# A glycine loop and its neighbours on a bacterial nucleotidyltransferase domain

A glycine, the one residue with no side chain, lay in a loop of our target, leaving bare backbone for a partner to approach. The target was a bacterial nucleotidyltransferase domain-containing protein, and the binder was a 70-residue miniprotein.

The target sequence: MNWKLFRPRRSAPRGRRSIPDRKPDSEKQMVSEDKINEAVRRIVEGFHPVRVILFGSHARGTADEMSDVDLLILHPLDGSMTRRQLTTAMDNALYGLSLPRDIVVMTPEEFESERDIPGTVARPAWLQGKVLYDCAA

The starting binder: QEFEFPENEDYDEKLWRARNRFQRNVPDDPPTVKLMEELKRLMIEAYKQGNDPEFRKFYREMMSLIRRYQ

All the structures and outcomes I describe were computed, and none was confirmed by experiment.

That glycine was the target's Gly119, in a loop with Ile117, Pro118 and Thr120. The binder's first helix reached this loop and the target's acidic Asp70 and Asp102, while its second helix lay against the target's Ser113, Glu114 and Ile117. A script chose the binder mutations, and each candidate was compared with the template, meaning the best design so far.

## The first helix and its flanking loops

We began with D12Q, R17K and N20L. Asp12 had bonded to the target's Gly119 backbone and Arg123, Arg17 had formed salt bridges with its Asp70 and Asp102, and Asn20 had hydrogen-bonded to that same Asp102. Checked in silico, this looked like an upgrade, and it became the template. The pose shifted: Gln12 only grazed the target and Lys17 had no lasting partner, but Leu20 packed on the target's Val104 and Trp16 gained its Pro124. Added hydrophobic packing may have outweighed the lost polar bonds.

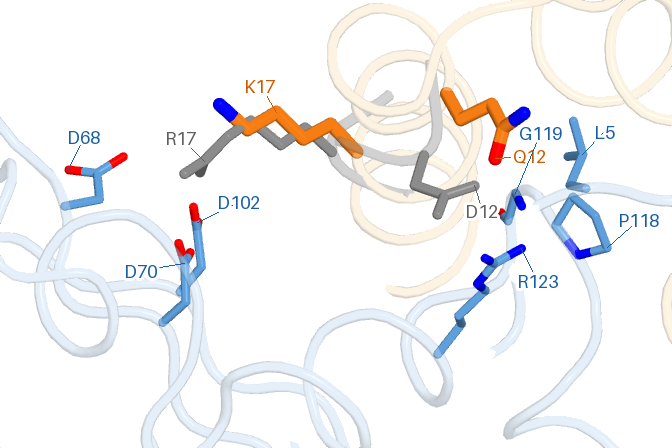
D12Q and R17K near the target's Asp70, Asp102, Gly119 and Arg123, with old side chains gray, new ones orange and target residues blue. Dashes in these pictures mark polar contacts in a single prediction; the text goes by what most predictions agree on, which may be fewer bonds.

Next came W16Y and K17R. Lys17 had been idle, while Trp16 had covered the target's Phe55, Asp70, Thr120, Val121 and Pro124. My read was a probable large loss in affinity. No reliable pose emerged, perhaps because tyrosine could not span the surface that the larger indole ring had covered.

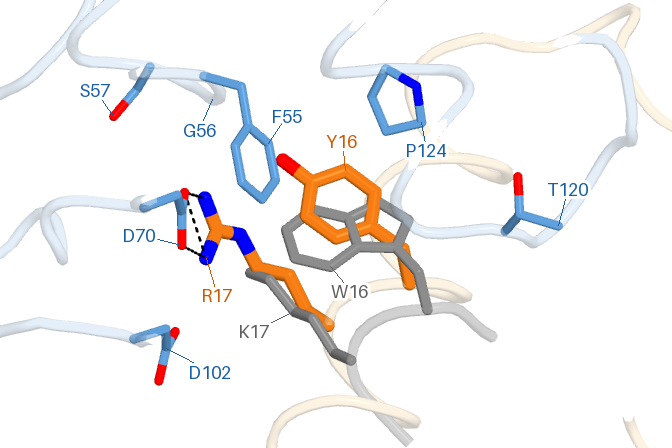
W16Y and K17R near the target's Phe55, Asp70, Asp102 and Pro124.

Another candidate built from the template combined W16Y, V26S and K40Y. Besides Trp16's patch, this involved Val26's backbone bond to the target's Arg84 and Lys40's salt bridge to its Glu114. It was predicted to be the weaker binder. In a shifted pose, Tyr16 kept only the target's Phe55 and Val121, Ser26 lost contact, and Tyr40 hydrogen-bonded to the glutamate. Reduced packing at 16 was one plausible cause.

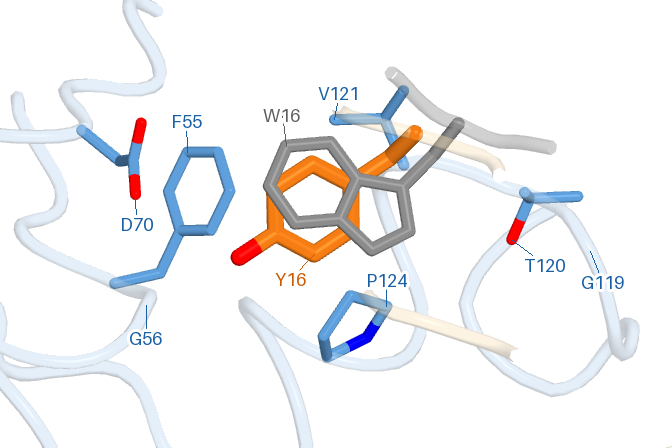
W16Y near the target's Phe55, Val121 and Pro124.

E7D and G50A changed two binder loop residues that had no steady contact with the target. Together they likely made a far poorer binder than the template. The complex could not be modelled confidently, and the contacts offered no explanation.

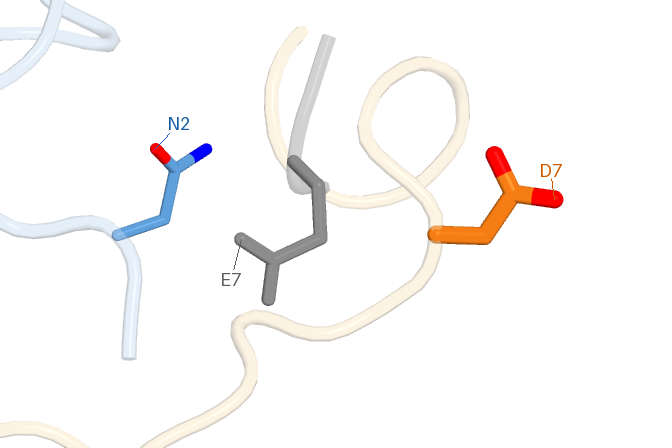
E7D near the target's Asn2, with the variant laid onto the earlier pose.

## Where the two helices met the target

We then tried Q23L, D28E and K40Y. Gln23 had brushed the target's Arg84, Asp28 had packed on it, and Lys40 had paired with its Glu114 while sitting near its like-charged Arg83. Toward the target, this was a better binder in the prediction, and it became the template. Leu23 still only brushed the target and Glu28 let go. Tyr40 hydrogen-bonded to the target's Glu114 and packed on both it and Thr120, while Gln12 gained a bond to its Arg123. A neutral ring may have relieved repulsion while keeping a polar bond, although K40Y had also appeared in a weaker candidate.

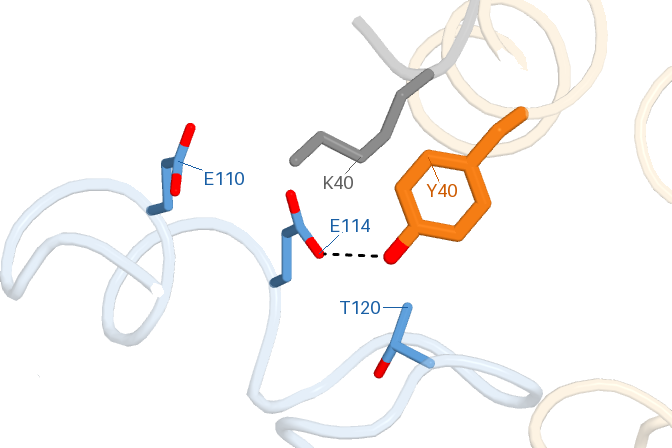
K40Y near the target's Glu110, Glu114 and Thr120.

Q12E, L15I and Y40F altered Gln12, on the target's Pro118, Gly119 and Arg123, Leu15, on its Gly119, and Tyr40, on its Glu114 and Thr120. With these present, the binder's hold was expected to loosen greatly. The pose moved. Glu12 formed a salt bridge with the arginine but left the glycine, which Ile15 still touched. Phe40, lacking a hydroxyl, lost the glutamate. The new charge pair apparently could not repay those losses.

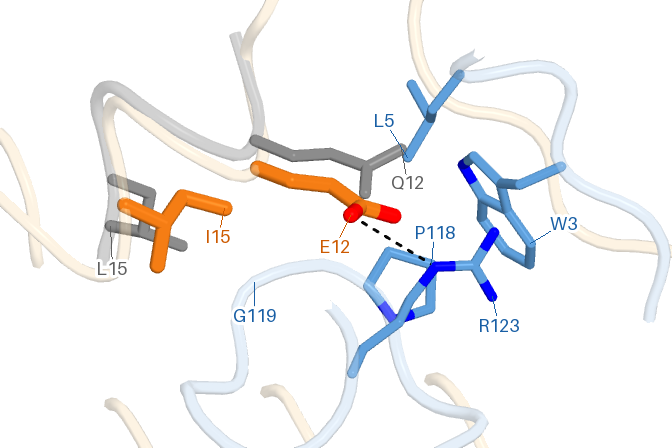
Q12E and L15I near the target's Pro118, Gly119 and Arg123, with the old binder laid onto the new pose.

E13F, L15I and L23Y replaced Glu13, salt-bridged to the target's Arg60, Leu15, on its Gly119, and Leu23, at the edge of its Arg84. In silico, this looked like a major downgrade. There was no dependable pose to inspect. Isoleucine's branch near the backbone suits helices less well than leucine does, but either new ring could also have been responsible.

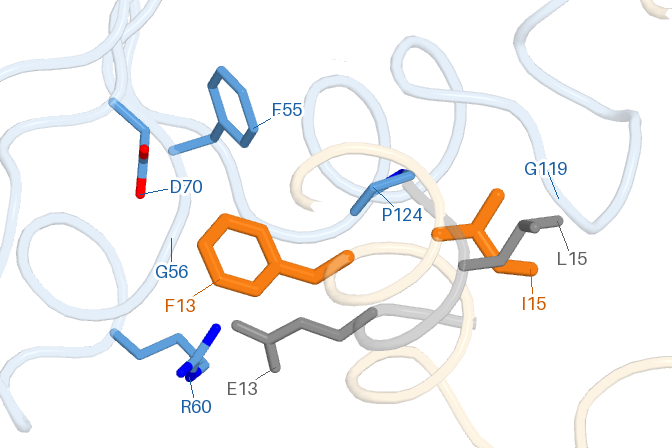
E13F and L15I near the target's Phe55, Arg60 and Gly119.

P6M, I44T and K48H followed. Pro6 had grazed the target's Pro118, Ile44 and Lys48 had packed on its Ile117, and Lys48 had also bonded to its Ser113. I read the prediction as probably no real difference, and the template stayed. Met6 packed on the proline, Thr44 and His48 kept the isoleucine, and His48 bonded to the serine's side chain and backbone. These positions seemed tolerant when their contacts survived.

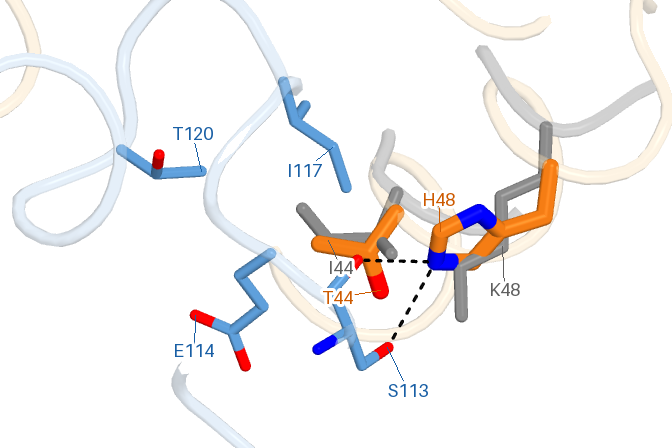
K48H and I44T near the target's Ser113, Glu114 and Ile117.

The W16L, M43I and I44Y candidate changed Trp16, whose patch now included the target's Gly119, along with Met43, just reaching its Pro118, and Ile44, on its Ile117. It was modelled as much the weaker binder. It found no convincing pose. Leucine is hydrophobic but lacks tryptophan's broad face, and tyrosine may have crowded position 44.

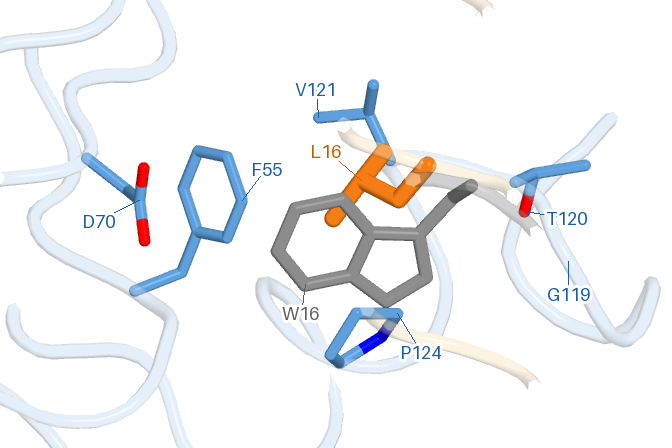
W16L near the target's Phe55, Val121 and Pro124.

## Charged partners and the glycine loop

E13L, R24E and Y47E replaced Glu13, paired with the target's Arg60, Arg24, paired with its Asp102, and Tyr47, which had bonded to its Asp116 backbone and packed on its Ile117 and Pro118. The result was likely a far poorer binder. Its placement was uncertain. Glu24 would presumably have faced a like charge, and Glu47 would have brought a charge onto a nonpolar surface.

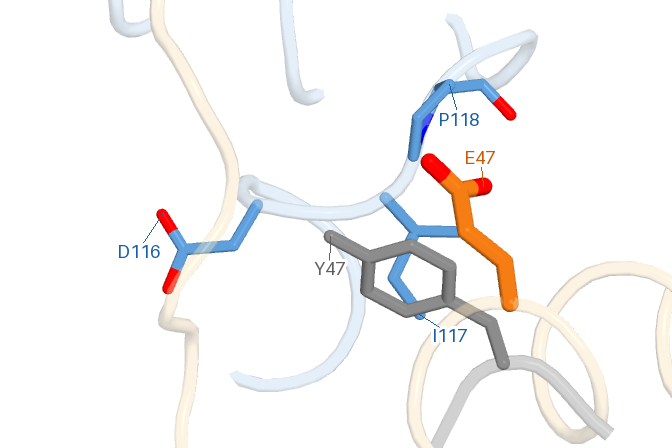
Y47E near the target's Asp116, Ile117 and Pro118, with the variant laid onto the earlier pose.

Q12W and I44F put rings where Gln12 had met the target's Pro118, Gly119 and Arg123, and where Ile44 had met its Ile117. For this target, the candidate was computed to be a much worse binder. No trustworthy complex formed, possibly because the loop left too little room for one ring or both.

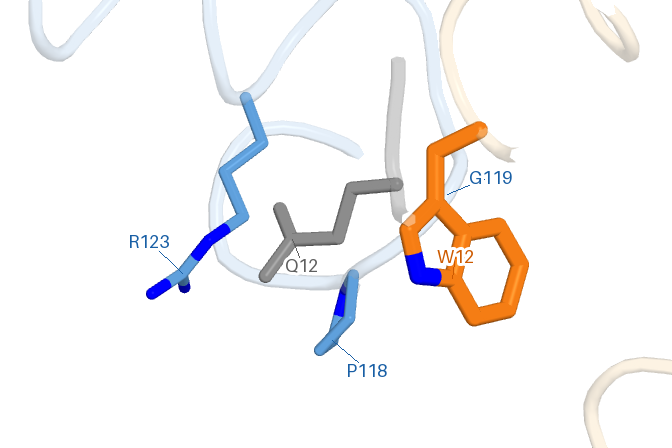
Q12W near the target's Pro118, Gly119 and Arg123.

W16K, L20F and Y40R changed Trp16 on its broad patch, Leu20 on the target's Val104, and Tyr40 on its Glu114 and Thr120. Given these mutations, the hold was predicted to slacken sharply. The binder had no well-defined position. A charged, flexible lysine was probably a poor match for the largely nonpolar surface under position 16.

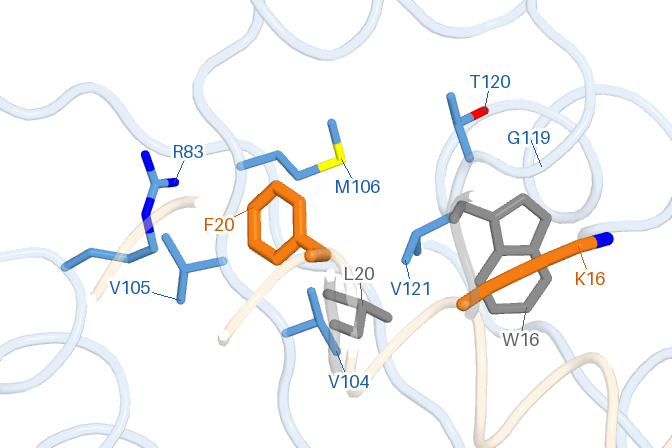
W16K and L20F near the target's Val104, Thr120 and Val121.

## The surface beneath the first helix

F5V, W16Y and N51D paired a change to Trp16's patch with changes at Phe5 and Asn51, neither steadily touching the target in this template. The computational check suggested a downgrade. Val5 and Asp51 made no lasting contacts. Tyr16 kept much of the patch but lost the target's Asp70 and Gly119, and Gln12 also left that glycine. The smaller ring seemed to support the loop contacts less well.

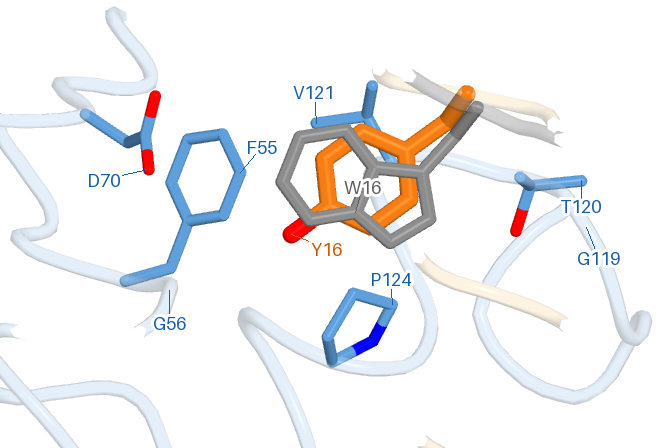
W16Y near the target's Phe55, Asp70, Gly119 and Val121.

Then came L15F and K17R. Leu15 had packed on the target's Gly119, and Lys17 still lacked a partner. My reading was a probable large gain in affinity, and this became the template. Phe15 lay on the glycine, Gln12 bonded to its backbone, and Arg17 again bridged the target's Asp70 and Asp102, though Glu13 lost its salt bridge. A flat ring can rest closely on bare backbone, and arginine's broad charged tip can reach two carboxylates. Either or both could have explained the gain. Unlike the earlier K17R candidate, this one retained Trp16.

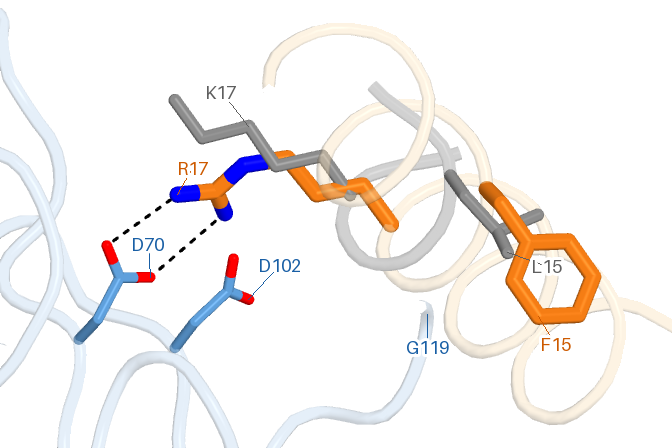
L15F and K17R near the target's Asp70, Asp102 and Gly119.

From that template came Q12Y and I44M. Gln12 had hydrogen-bonded to the target's Gly119 and Arg123, and Ile44 had packed on its Ile117. This was the weaker binder by prediction. Met44 added the target's Glu114, but Tyr12 packed on the loop without the hydrogen bonds, and the binder's Phe5 and Pro6 lost their loop contacts. Bulk seemed a poor substitute for glutamine's amide.

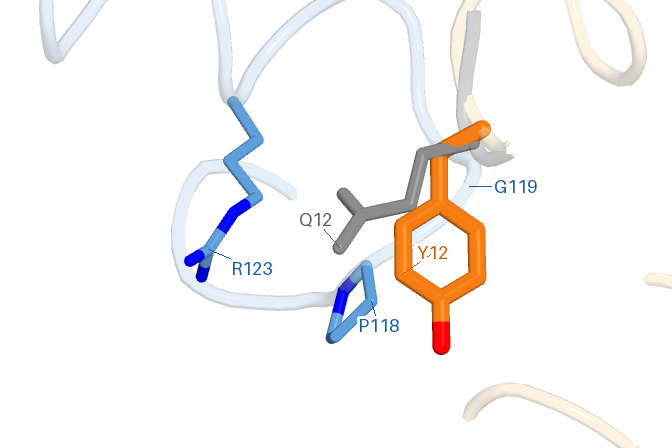
Q12Y near the target's Pro118, Gly119 and Arg123.

E9P, W16R and P53A replaced Glu9, salt-bridged to the target's Arg123, Trp16 on its patch, and Pro53, which had no steady contact. They likely gave a far poorer binder. Pro9 lost the bridge, Ala53 stayed idle, Arg16 kept only the target's Thr120 and Val121, and Gln12 left its Gly119. Lost packing and lost polar bonds probably both contributed.

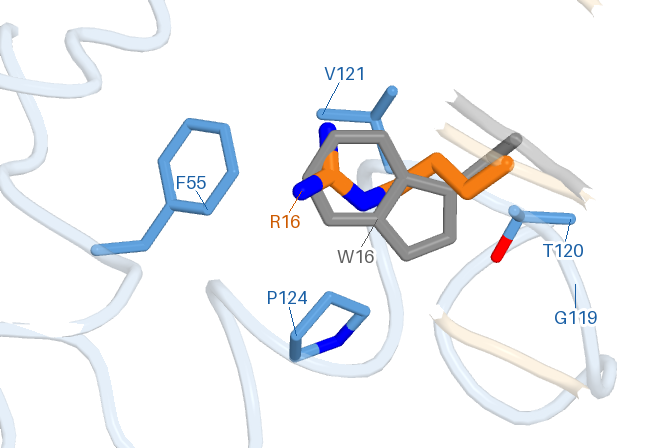
W16R near the target's Phe55, Thr120 and Val121.

F15L, W16Y and F58I shrank the two residues sharing the target's Gly119 and changed Phe58, which had no steady partner. Toward the target, this was predicted to be a much worse binder. Leu15 still touched the glycine, but Tyr16 did not, Phe5 left the loop, and Gln12 lost its bond to the loop's backbone. Ile58 made no lasting contact. Smaller side chains apparently seated the loop less well.

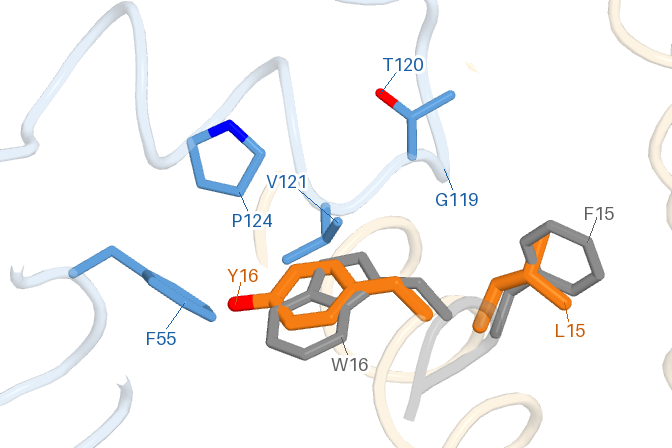
W16Y and F15L near the target's Phe55, Gly119 and Val121.

F15L and W16Y were also combined with R24K, where Arg24 had bonded to the target's Asp102 and Ile103 backbone. With all three present, the hold was expected to loosen greatly. Lys24 kept only the salt bridge, and both Tyr16 and Gln12 lost the target's Gly119. That recurring loss pointed toward the shared pair of mutations.

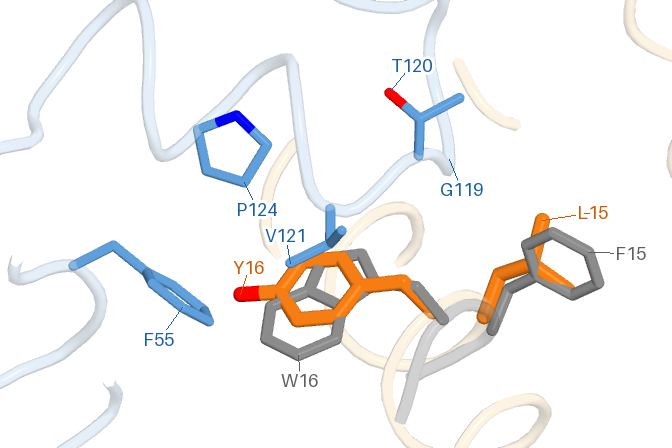
W16Y and F15L beside the target's Gly119, Thr120 and Pro124.

E7A, F15L and M43K changed Glu7, without a steady partner, Phe15, on the target's Gly119, and Met43, at the fringe of its Pro118. In silico, this looked like a steep downgrade. No credible pose remained. Losing the ring may have mattered, but earlier templates had managed with Leu15, so the other mutations were also suspects.

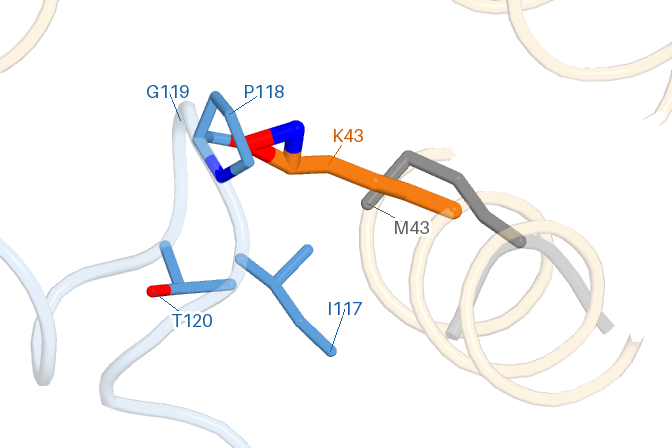
M43K near the target's Ile117, Pro118 and Gly119.

## The whole interface

The best design was the L15F and K17R candidate, predicted to bind far better than the start, with a confidently modelled interface. It carried D12Q, L15F, N20L, Q23L, D28E and K40Y, with the original Arg17 restored.

Its sequence: QEFEFPENEDYQEKFWRARLRFLRNVPEDPPTVKLMEELYRLMIEAYKQGNDPEFRKFYREMMSLIRRYQ

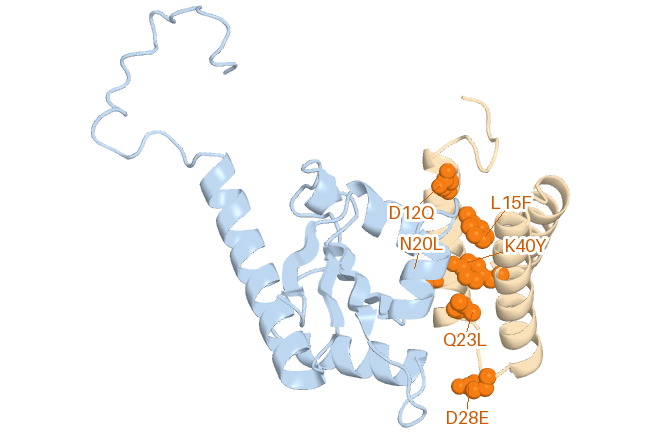
The final complex, with the target pale blue, the binder pale orange and side chains that differ from the start as orange spheres.

So what did this target want? Mutations always came in groups, so each preference was an inference. The predictions most consistently favored the binder's Trp16, spread over the target's Phe55, Val121, Pro124 and glycine loop. Around the target's Gly119, they favored a flat ring at binder position 15 and a hydrogen-bonding glutamine at 12. Arginines at 17 and 24 suited the target's aspartates, and Leu20 suited its Val104. On the second helix, they favored Tyr40, with a hydroxyl for the target's Glu114, and Tyr47 against its Ile117 and Pro118, while 44 and 48 accepted threonine and histidine.

The predictions argued against smaller or charged residues at 16, isoleucine at 15, rings at 12 or 44, and acids at 24 or 47. They also advised care with binder loop residues, even those that never steadily touched the target.